# Editing an antibody Fv against a YopX domain protein

The starting design is an antibody Fv that sits on a YopX protein domain-containing protein from Flavobacteriales, mostly through its heavy-chain loops. All structures and effects on binding described here come from a structure prediction model, not from laboratory tests.

Target: MTVEDLVGSYSVQGSNQEEDNSISYHGILTLSLDENNRIIAQWIIGDQLQNGTGFYKDQILVINFNYEGEDQKIYKGVAVYRCISKDQLDGFWSEKHGNTLYLGIEYCERIDRTEFLH

Starting design: VH: EVQLVQSGAEVKKPGESLKISCKGSGYLLQYAYLGWVRQMPGKGLEWMGDIYMYNSIATYSEKFKVQVTISADKSISTAYLQWSSLKASDTAMYYCARLKVLPDQHGRFVLAYWGQGTLVTVSS VL: DIVMTQTPLSLSVTPGQPASISCRSSQSLLGSDGDNYLHWYLQKPGQSPQLLIYKASNRFSGVPDRFSGSGSGTDFTLKISRVEAEDVGVYYCSQRIKIPTTFGQGTKVEIK

Backbone model:
Amino acid sequence: MTVEDLVGSYSVQGSNQEEDNSISYHGILTLSLDENNRIIAQWIIGDQLQNGTGFYKDQILVINFNYEGEDQKIYKGVAVYRCISKDQLDGFWSEKHGNTLYLGIEYCERIDRTEFLH
Amino acid sequence: EVQLVQSGAEVKKPGESLKISCKGSGYLLQYAYLGWVRQMPGKGLEWMGDIYMYNSIATYSEKFKVQVTISADKSISTAYLQWSSLKASDTAMYYCARLKVLPDQHGRFVLAYWGQGTLVTVSS
Amino acid sequence: DIVMTQTPLSLSVTPGQPASISCRSSQSLLGSDGDNYLHWYLQKPGQSPQLLIYKASNRFSGVPDRFSGSGSGTDFTLKISRVEAEDVGVYYCSQRIKIPTTFGQGTKVEIK
């Protein structure tokens, strides 16, 4: 499986950095490539757009992400996905301001439609 | 810019069906959650449930789970609240609201933007 | 379900005087991230509710700075430093650290 195979959009089910990993949010993750085959990522979670850049190697996708919160602060962190197939990504994330004892969880499943926003 | 426009007031009899609507606008609406809140005459606010507009996955308050159906049609940016058989005790104001994601968490939400309400009156 | 209890249920205030509303929850609203997921809403007469304060102490966009929130865990307070005529209505505290979202009974604020 190559990095090009990951291009497209995925439905996301996730949980926050809590001890309990019950699904608490839904979203869309869209992956594309820049001219050097580096990962460009966008998440749409409710009214929040998040952006990221990263890389893929040996079934592991790593993305640095950021977004602006309602309080005008910049939030950032790292998401790491194990690419089960081109259609299924299982991952976790941690934000700089989150509880370092726990990881957020994300389960991603490919959808037929690209949801990239500008 | 975020706006929620609800369908007009309804006067119904017990046993009748009803479907009320909430049409949303604003950036990212088709990827947002819309919620429903009941306010009985002279009473407080009760959360009924919310729906993820993109794929119509609804979460219900246990109290309302068997009494109403929450649905959506993202192609027209509209959520619905539906009864198959109204009771007099369903007489209330019904608000829709758009949920906003809180900072530094993805699955924490607040009812940030509200529709104007739909008054439903059920009487013999 | 987390029970939200407001006191007082009714409050008459002389214009320009401060007002204080208490909200107590049956379980802690403190998340593992250190934030309290307690929110305040105002419903003015004949209007929809509007968000005032989120996460205990953060004013929502457009909310005047005479409104402030405080508290942690199970005990929270909304303060209005100088009550104005436009502040009349019913104030609700609410939690969404756990589903179902629940509200307090409301505190009616009137001008005397």

Residues are numbered sequentially along each chain, not by an antibody scheme. Binder residues carry the label VH or VL, and unlabelled residues belong to the target.

CDR-H1 and CDR-H2 lie across strands bearing His26, Ile28 and Ile44. CDR-H3 runs from the acidic pair Asp47 and Glu70, past Tyr75 and Trp93, to the loop containing Asn16 and Glu18. VL Ser32 also meets that loop. Each mutant is made from, and compared with, the best design so far, called the baseline.

## 1. VH Tyr31Lys

Given VH Tyr31Lys, predicted binding to the target drops sharply. The CDR-H1 tyrosine rests on Ile28 and Ile44, and its backbone hydrogen-bonds to that of Gly46. Lysine still touches both isoleucines but loses the bond. A flexible, charged chain probably covers this hydrophobic patch less well than a ring.

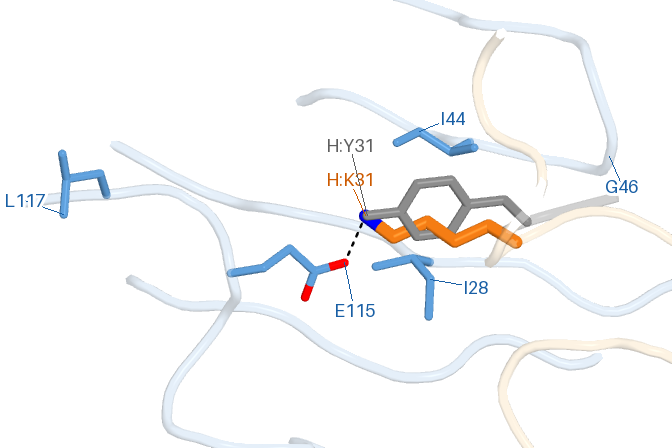
VH Tyr31Lys near Ile28, Ile44 and Gly46, with the old side chain gray, the new one orange and target residues blue. In every panel, a dashed line is a polar contact in that particular model; the discussion ignores those that don't recur across predictions.

## 2. VH Arg98Lys

Following VH Arg98Lys, the complex is predicted to be about equally stable. At the base of CDR-H3, arginine only grazes Asp47, whereas lysine forms a salt bridge with it. VH Leu28 loses its own contact with Asp47, so gain and loss may cancel. The baseline keeps arginine.

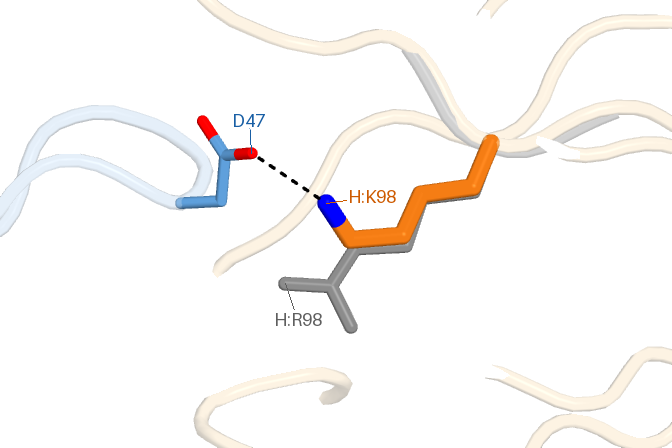
VH Arg98Lys beside target Asp47.

## 3. VH Tyr52Ala

According to the structural model, VH Tyr52Ala greatly decreases binding. The CDR-H2 tyrosine lies against His26, which alanine can scarcely reach. VH Tyr33 also loses its hydrogen bond to the His26 side chain, though it gains contact with Gly46. The larger residue appears both to cover the histidine and to support the neighbouring bond, and it stays.

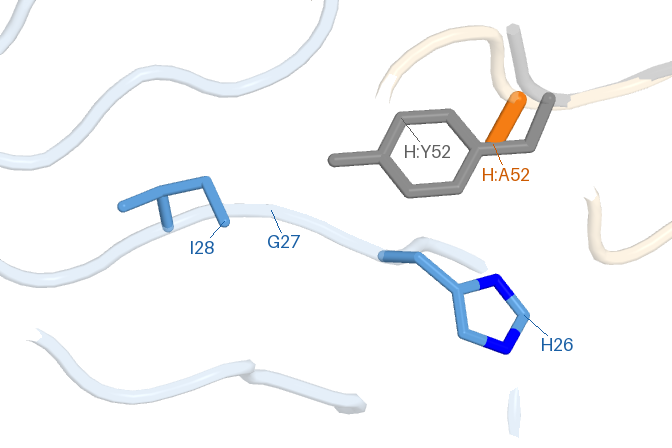
VH Tyr52Ala with target His26, Gly27 and Ile28.

## 4. VH Leu28Tyr/VL Ser32Thr

Following VH Leu28Tyr/VL Ser32Thr, the modelled complex shows impaired binding. In CDR-H1, leucine touches Ile44, Asp47 and Leu117, but tyrosine retains only Ile44. In CDR-L1, threonine preserves serine's hydrogen bonds to Gln17 and Asn99 and adds packing against Asn99. The lost leucine contacts are a plausible cause, but this mutant does not separate the edits. Neither is kept.

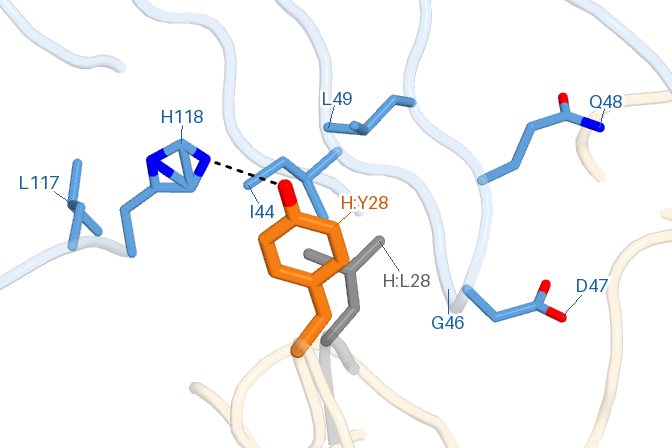
VH Leu28Tyr among target Ile44, Asp47 and Leu117.

## 5. VH Lys100Asn

Given VH Lys100Asn, computed binding falls steeply. This CDR-H3 lysine forms salt bridges with both Asp47 and Glu70, while the shorter, neutral asparagine reaches only Asp47, with a hydrogen bond. Contacts shift elsewhere too, including the loss of VH Pro103 against Tyr75. The likeliest explanation is that the two carboxylates need a positive charge between them. Lysine remains.

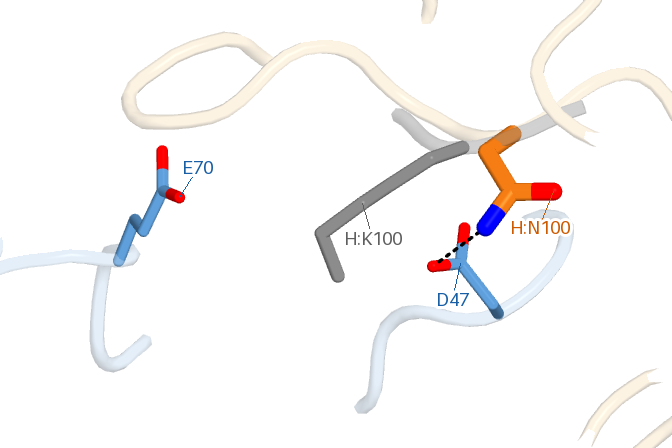
VH Lys100Asn with target Asp47 and Glu70.

## 6. VL Phe60His

Following VL Phe60His, the complex is expected to be about as stable as the baseline. The CDR-L2 phenylalanine merely brushes Glu70, and histidine makes no lasting contact with the target. There seems to be little to gain or lose at this edge, and the edit is not adopted.

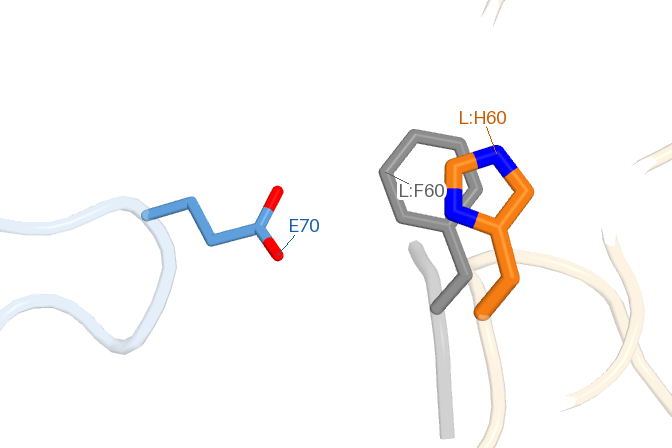
VL Phe60His near target Glu70.

## 7. VH Asp104Pro/VH Arg108His

According to the structural model, VH Asp104Pro/VH Arg108His increases binding. Both edits lie in CDR-H3. Proline keeps aspartate's contact with Tyr75 and adds His97, and it may also stiffen the loop and relieve repulsion from nearby Glu95. Histidine replaces arginine's salt bridge to Glu18 with hydrogen bonds to Asn16 and Glu18.

Elsewhere, VH Gln105 gains contact with Gln17, while VH Tyr31 loses its backbone bond to Gly46 and VH His106 its packing against Gln50. Neither edit can be credited alone from this comparison. Both enter the new baseline.

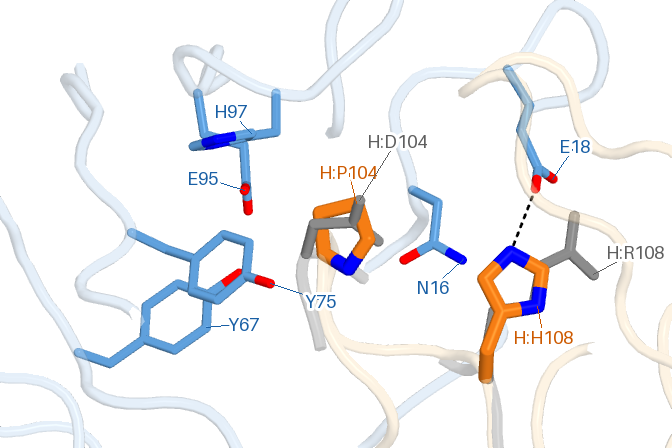
VH Asp104Pro/VH Arg108His with target Asn16, Glu18, Tyr75, Glu95 and His97.

## 8. VH Val101Ser/VL Tyr54His

Following VH Val101Ser/VL Tyr54His, the complex shows weaker predicted binding. In CDR-H3, serine keeps valine's backbone hydrogen bond to Asp47 and adds one from its side chain, but gives up packing against Ile45 and Gln48. In the VL framework, histidine hardly reaches Glu70, on which tyrosine rests. Lost packing at either site could outweigh the new bond, and both edits are dropped.

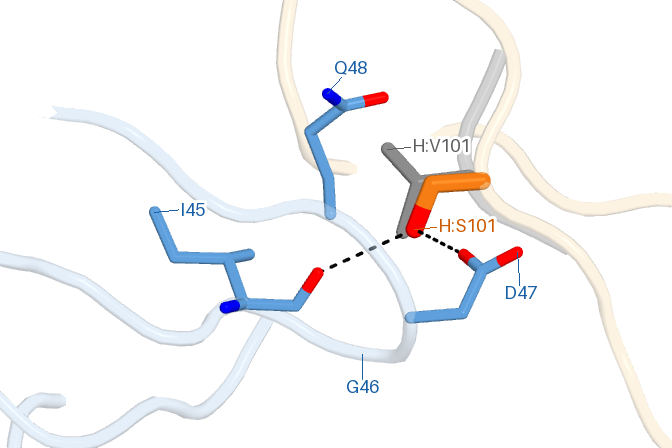
VH Val101Ser beside target Ile45, Asp47 and Gln48.

## 9. VH His106Arg

Given VH His106Arg, predicted binding rises. The CDR-H3 histidine sits among Tyr25, Ile45, Tyr67 and Trp93, with a hydrogen bond to Gln50 and a backbone bond to Asn16. Arginine keeps all of these except Tyr67, adds Trp43 and forms a salt bridge with Glu106, although VL Tyr54 loses its packing against Glu70.

This pocket seems to suit a long side chain that can lie along aromatic walls and deliver a positive charge to the glutamate. The mutant becomes the baseline.

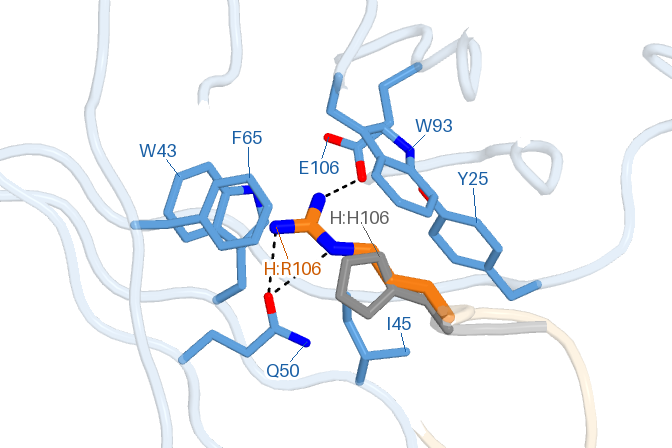
VH His106Arg among target Tyr25, Trp43, Ile45, Gln50, Trp93 and Glu106.

## 10. VH His108Arg

Following VH His108Arg, the modelled complex is more stable. The edit restores the starting residue, exchanging histidine's hydrogen bond to Glu18 for a salt bridge and adding contact with Asn16. Nearby, VL Ser32 shifts its hydrogen bonding from Gln17 to Glu18 and settles against Asn99, while VH Phe109 leaves Tyr25.

A full positive charge probably complements Glu18 better than a mostly neutral histidine. The result also suggests that proline supplies the gain in mutant 7, although the background now differs. Arginine is carried forward.

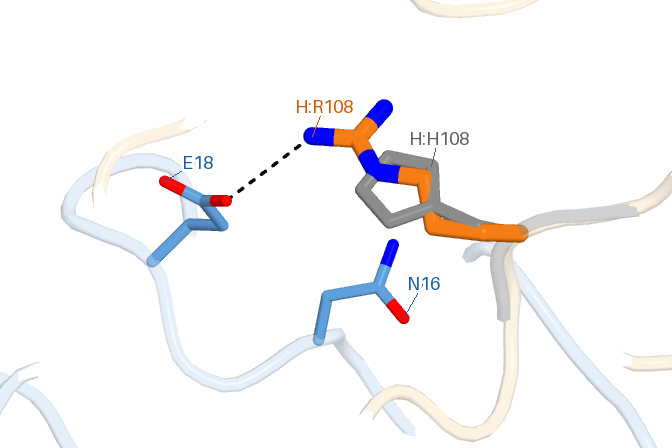
VH His108Arg with target Asn16 and Glu18.

## 11. VL Tyr54Met

According to the structural model, VL Tyr54Met leaves binding essentially unaffected. In the current baseline this framework tyrosine only skims Asp71, and methionine makes similarly faint contact with Glu70. Neither appears to contribute much, so the baseline stands.

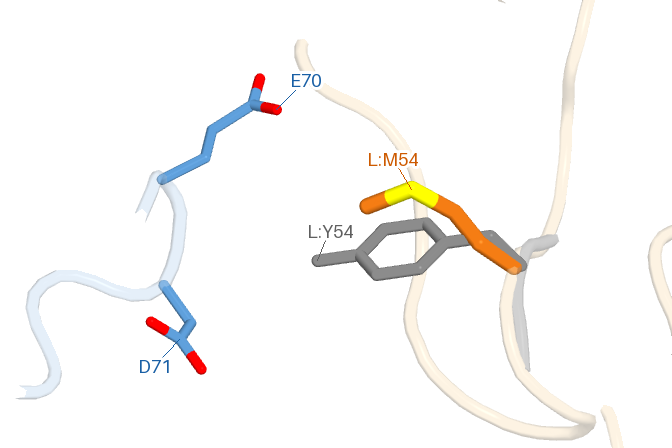
VL Tyr54Met near target Glu70 and Asp71.

## 12. VH Gly107Val

Following VH Gly107Val, the modelled complex shows severely impaired binding. The CDR-H3 glycine makes a backbone hydrogen bond to Asn16. Valine loses it and presses against Asn16, Tyr25, Ile45 and Trp93, the last three of which line the pocket used by VH Arg106.

The loop gains some contacts, but VH Arg106 loses Tyr25, VH Pro104 loses Glu95 and VH Gln105 loses its bond to Gln17. A branched side chain probably crowds its neighbour and distorts a backbone shape that glycine allows, at a cost the added packing cannot repay. Glycine stays.

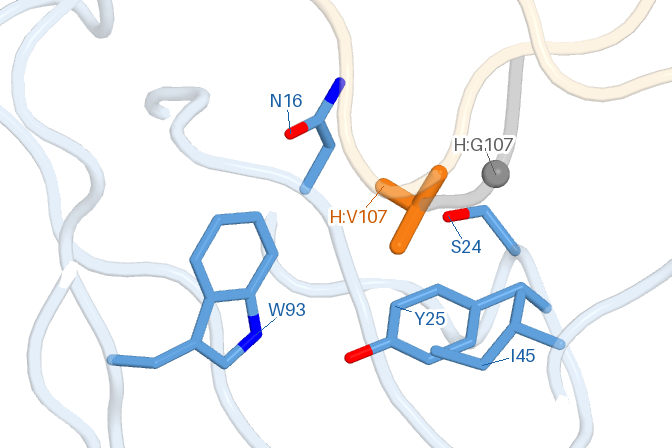
VH Gly107Val among target Asn16, Tyr25, Ile45 and Trp93.

## 13. VH Arg108Gly

Given VH Arg108Gly, computed binding drops. Removing the side chain eliminates the Glu18 salt bridge and most of the contact with Asn16. VL Ser32 regains its bond to Gln17 but loses its backbone bond to Glu18 and its contact with Tyr102, while VH Gln105 loses its bond to Gln17. As with histidine, the comparison points to the value of a positive charge here, and arginine is retained.

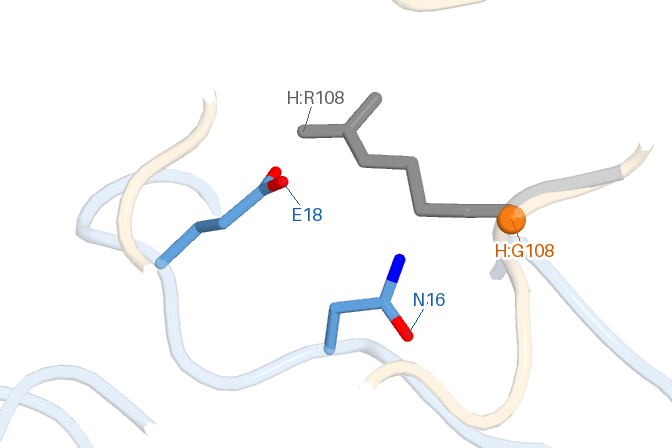
VH Arg108Gly beside target Asn16 and Glu18.

## 14. VH Tyr54Phe

Following VH Tyr54Phe, the predicted stability of the complex is about the same. Either ring at this CDR-H2 position rests on Ile28 and Ile111, and phenylalanine also reaches Phe116 without evident benefit. The hydroxyl seems dispensable, but the baseline keeps tyrosine.

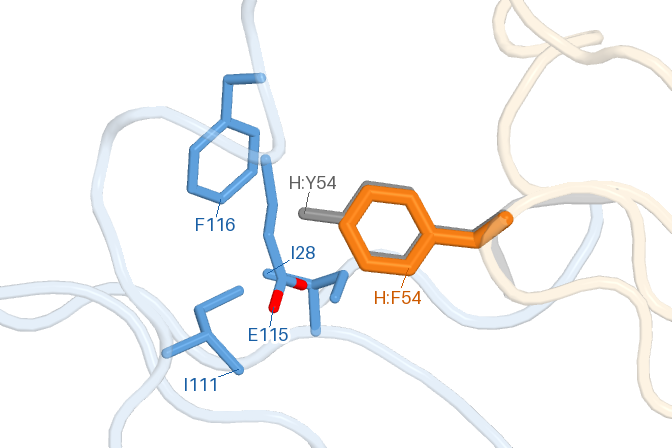
VH Tyr54Phe with target Ile28, Ile111 and Phe116.

## The final design

The best design is mutant 10, which differs from the start by VH Asp104Pro/VH His106Arg. Its predicted binding is far better than that of the starting design, and its interface is modelled with confidence.

Final design: VH: EVQLVQSGAEVKKPGESLKISCKGSGYLLQYAYLGWVRQMPGKGLEWMGDIYMYNSIATYSEKFKVQVTISADKSISTAYLQWSSLKASDTAMYYCARLKVLPPQRGRFVLAYWGQGTLVTVSS VL: DIVMTQTPLSLSVTPGQPASISCRSSQSLLGSDGDNYLHWYLQKPGQSPQLLIYKASNRFSGVPDRFSGSGSGTDFTLKISRVEAEDVGVYYCSQRIKIPTTFGQGTKVEIK

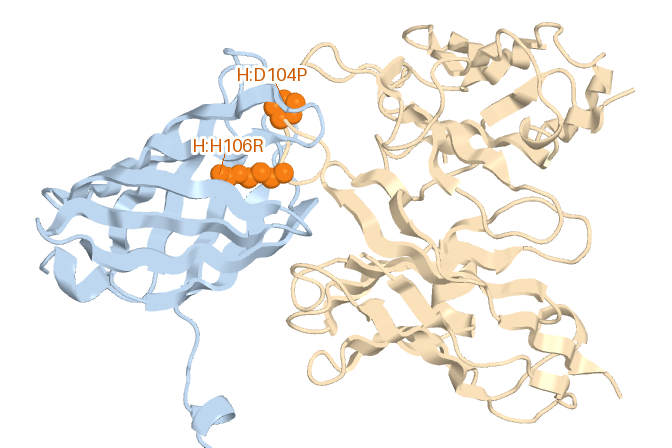
The whole final complex, with the target pale blue, the binder pale orange and the side chains that differ from the start as orange spheres.

## What this target wants from a binder

The predictions favor a CDR-H3 that brings long, positive side chains to the target's carboxylates: VH Lys100 to Asp47 and Glu70, VH Arg106 through the aromatic pocket to Glu106, and VH Arg108 to Glu18. Between them, they favor glycine at VH 107 and, on less direct evidence, proline at VH 104 and a hydrophobic residue at VH 101.

Over the strands, they favor aromatic cover, with VH Tyr31 on Ile28 and Ile44 and VH Tyr52 on His26. Either tyrosine or phenylalanine serves at VH 54, and the edits tested singly at VH 98, VL 54 and VL 60 make little difference. The changes to avoid, by these predictions, are neutralizing the lysine and arginines that meet those carboxylates, replacing the rings at VH 31 and VH 52 with charged or small residues, and adding bulk at VH 107.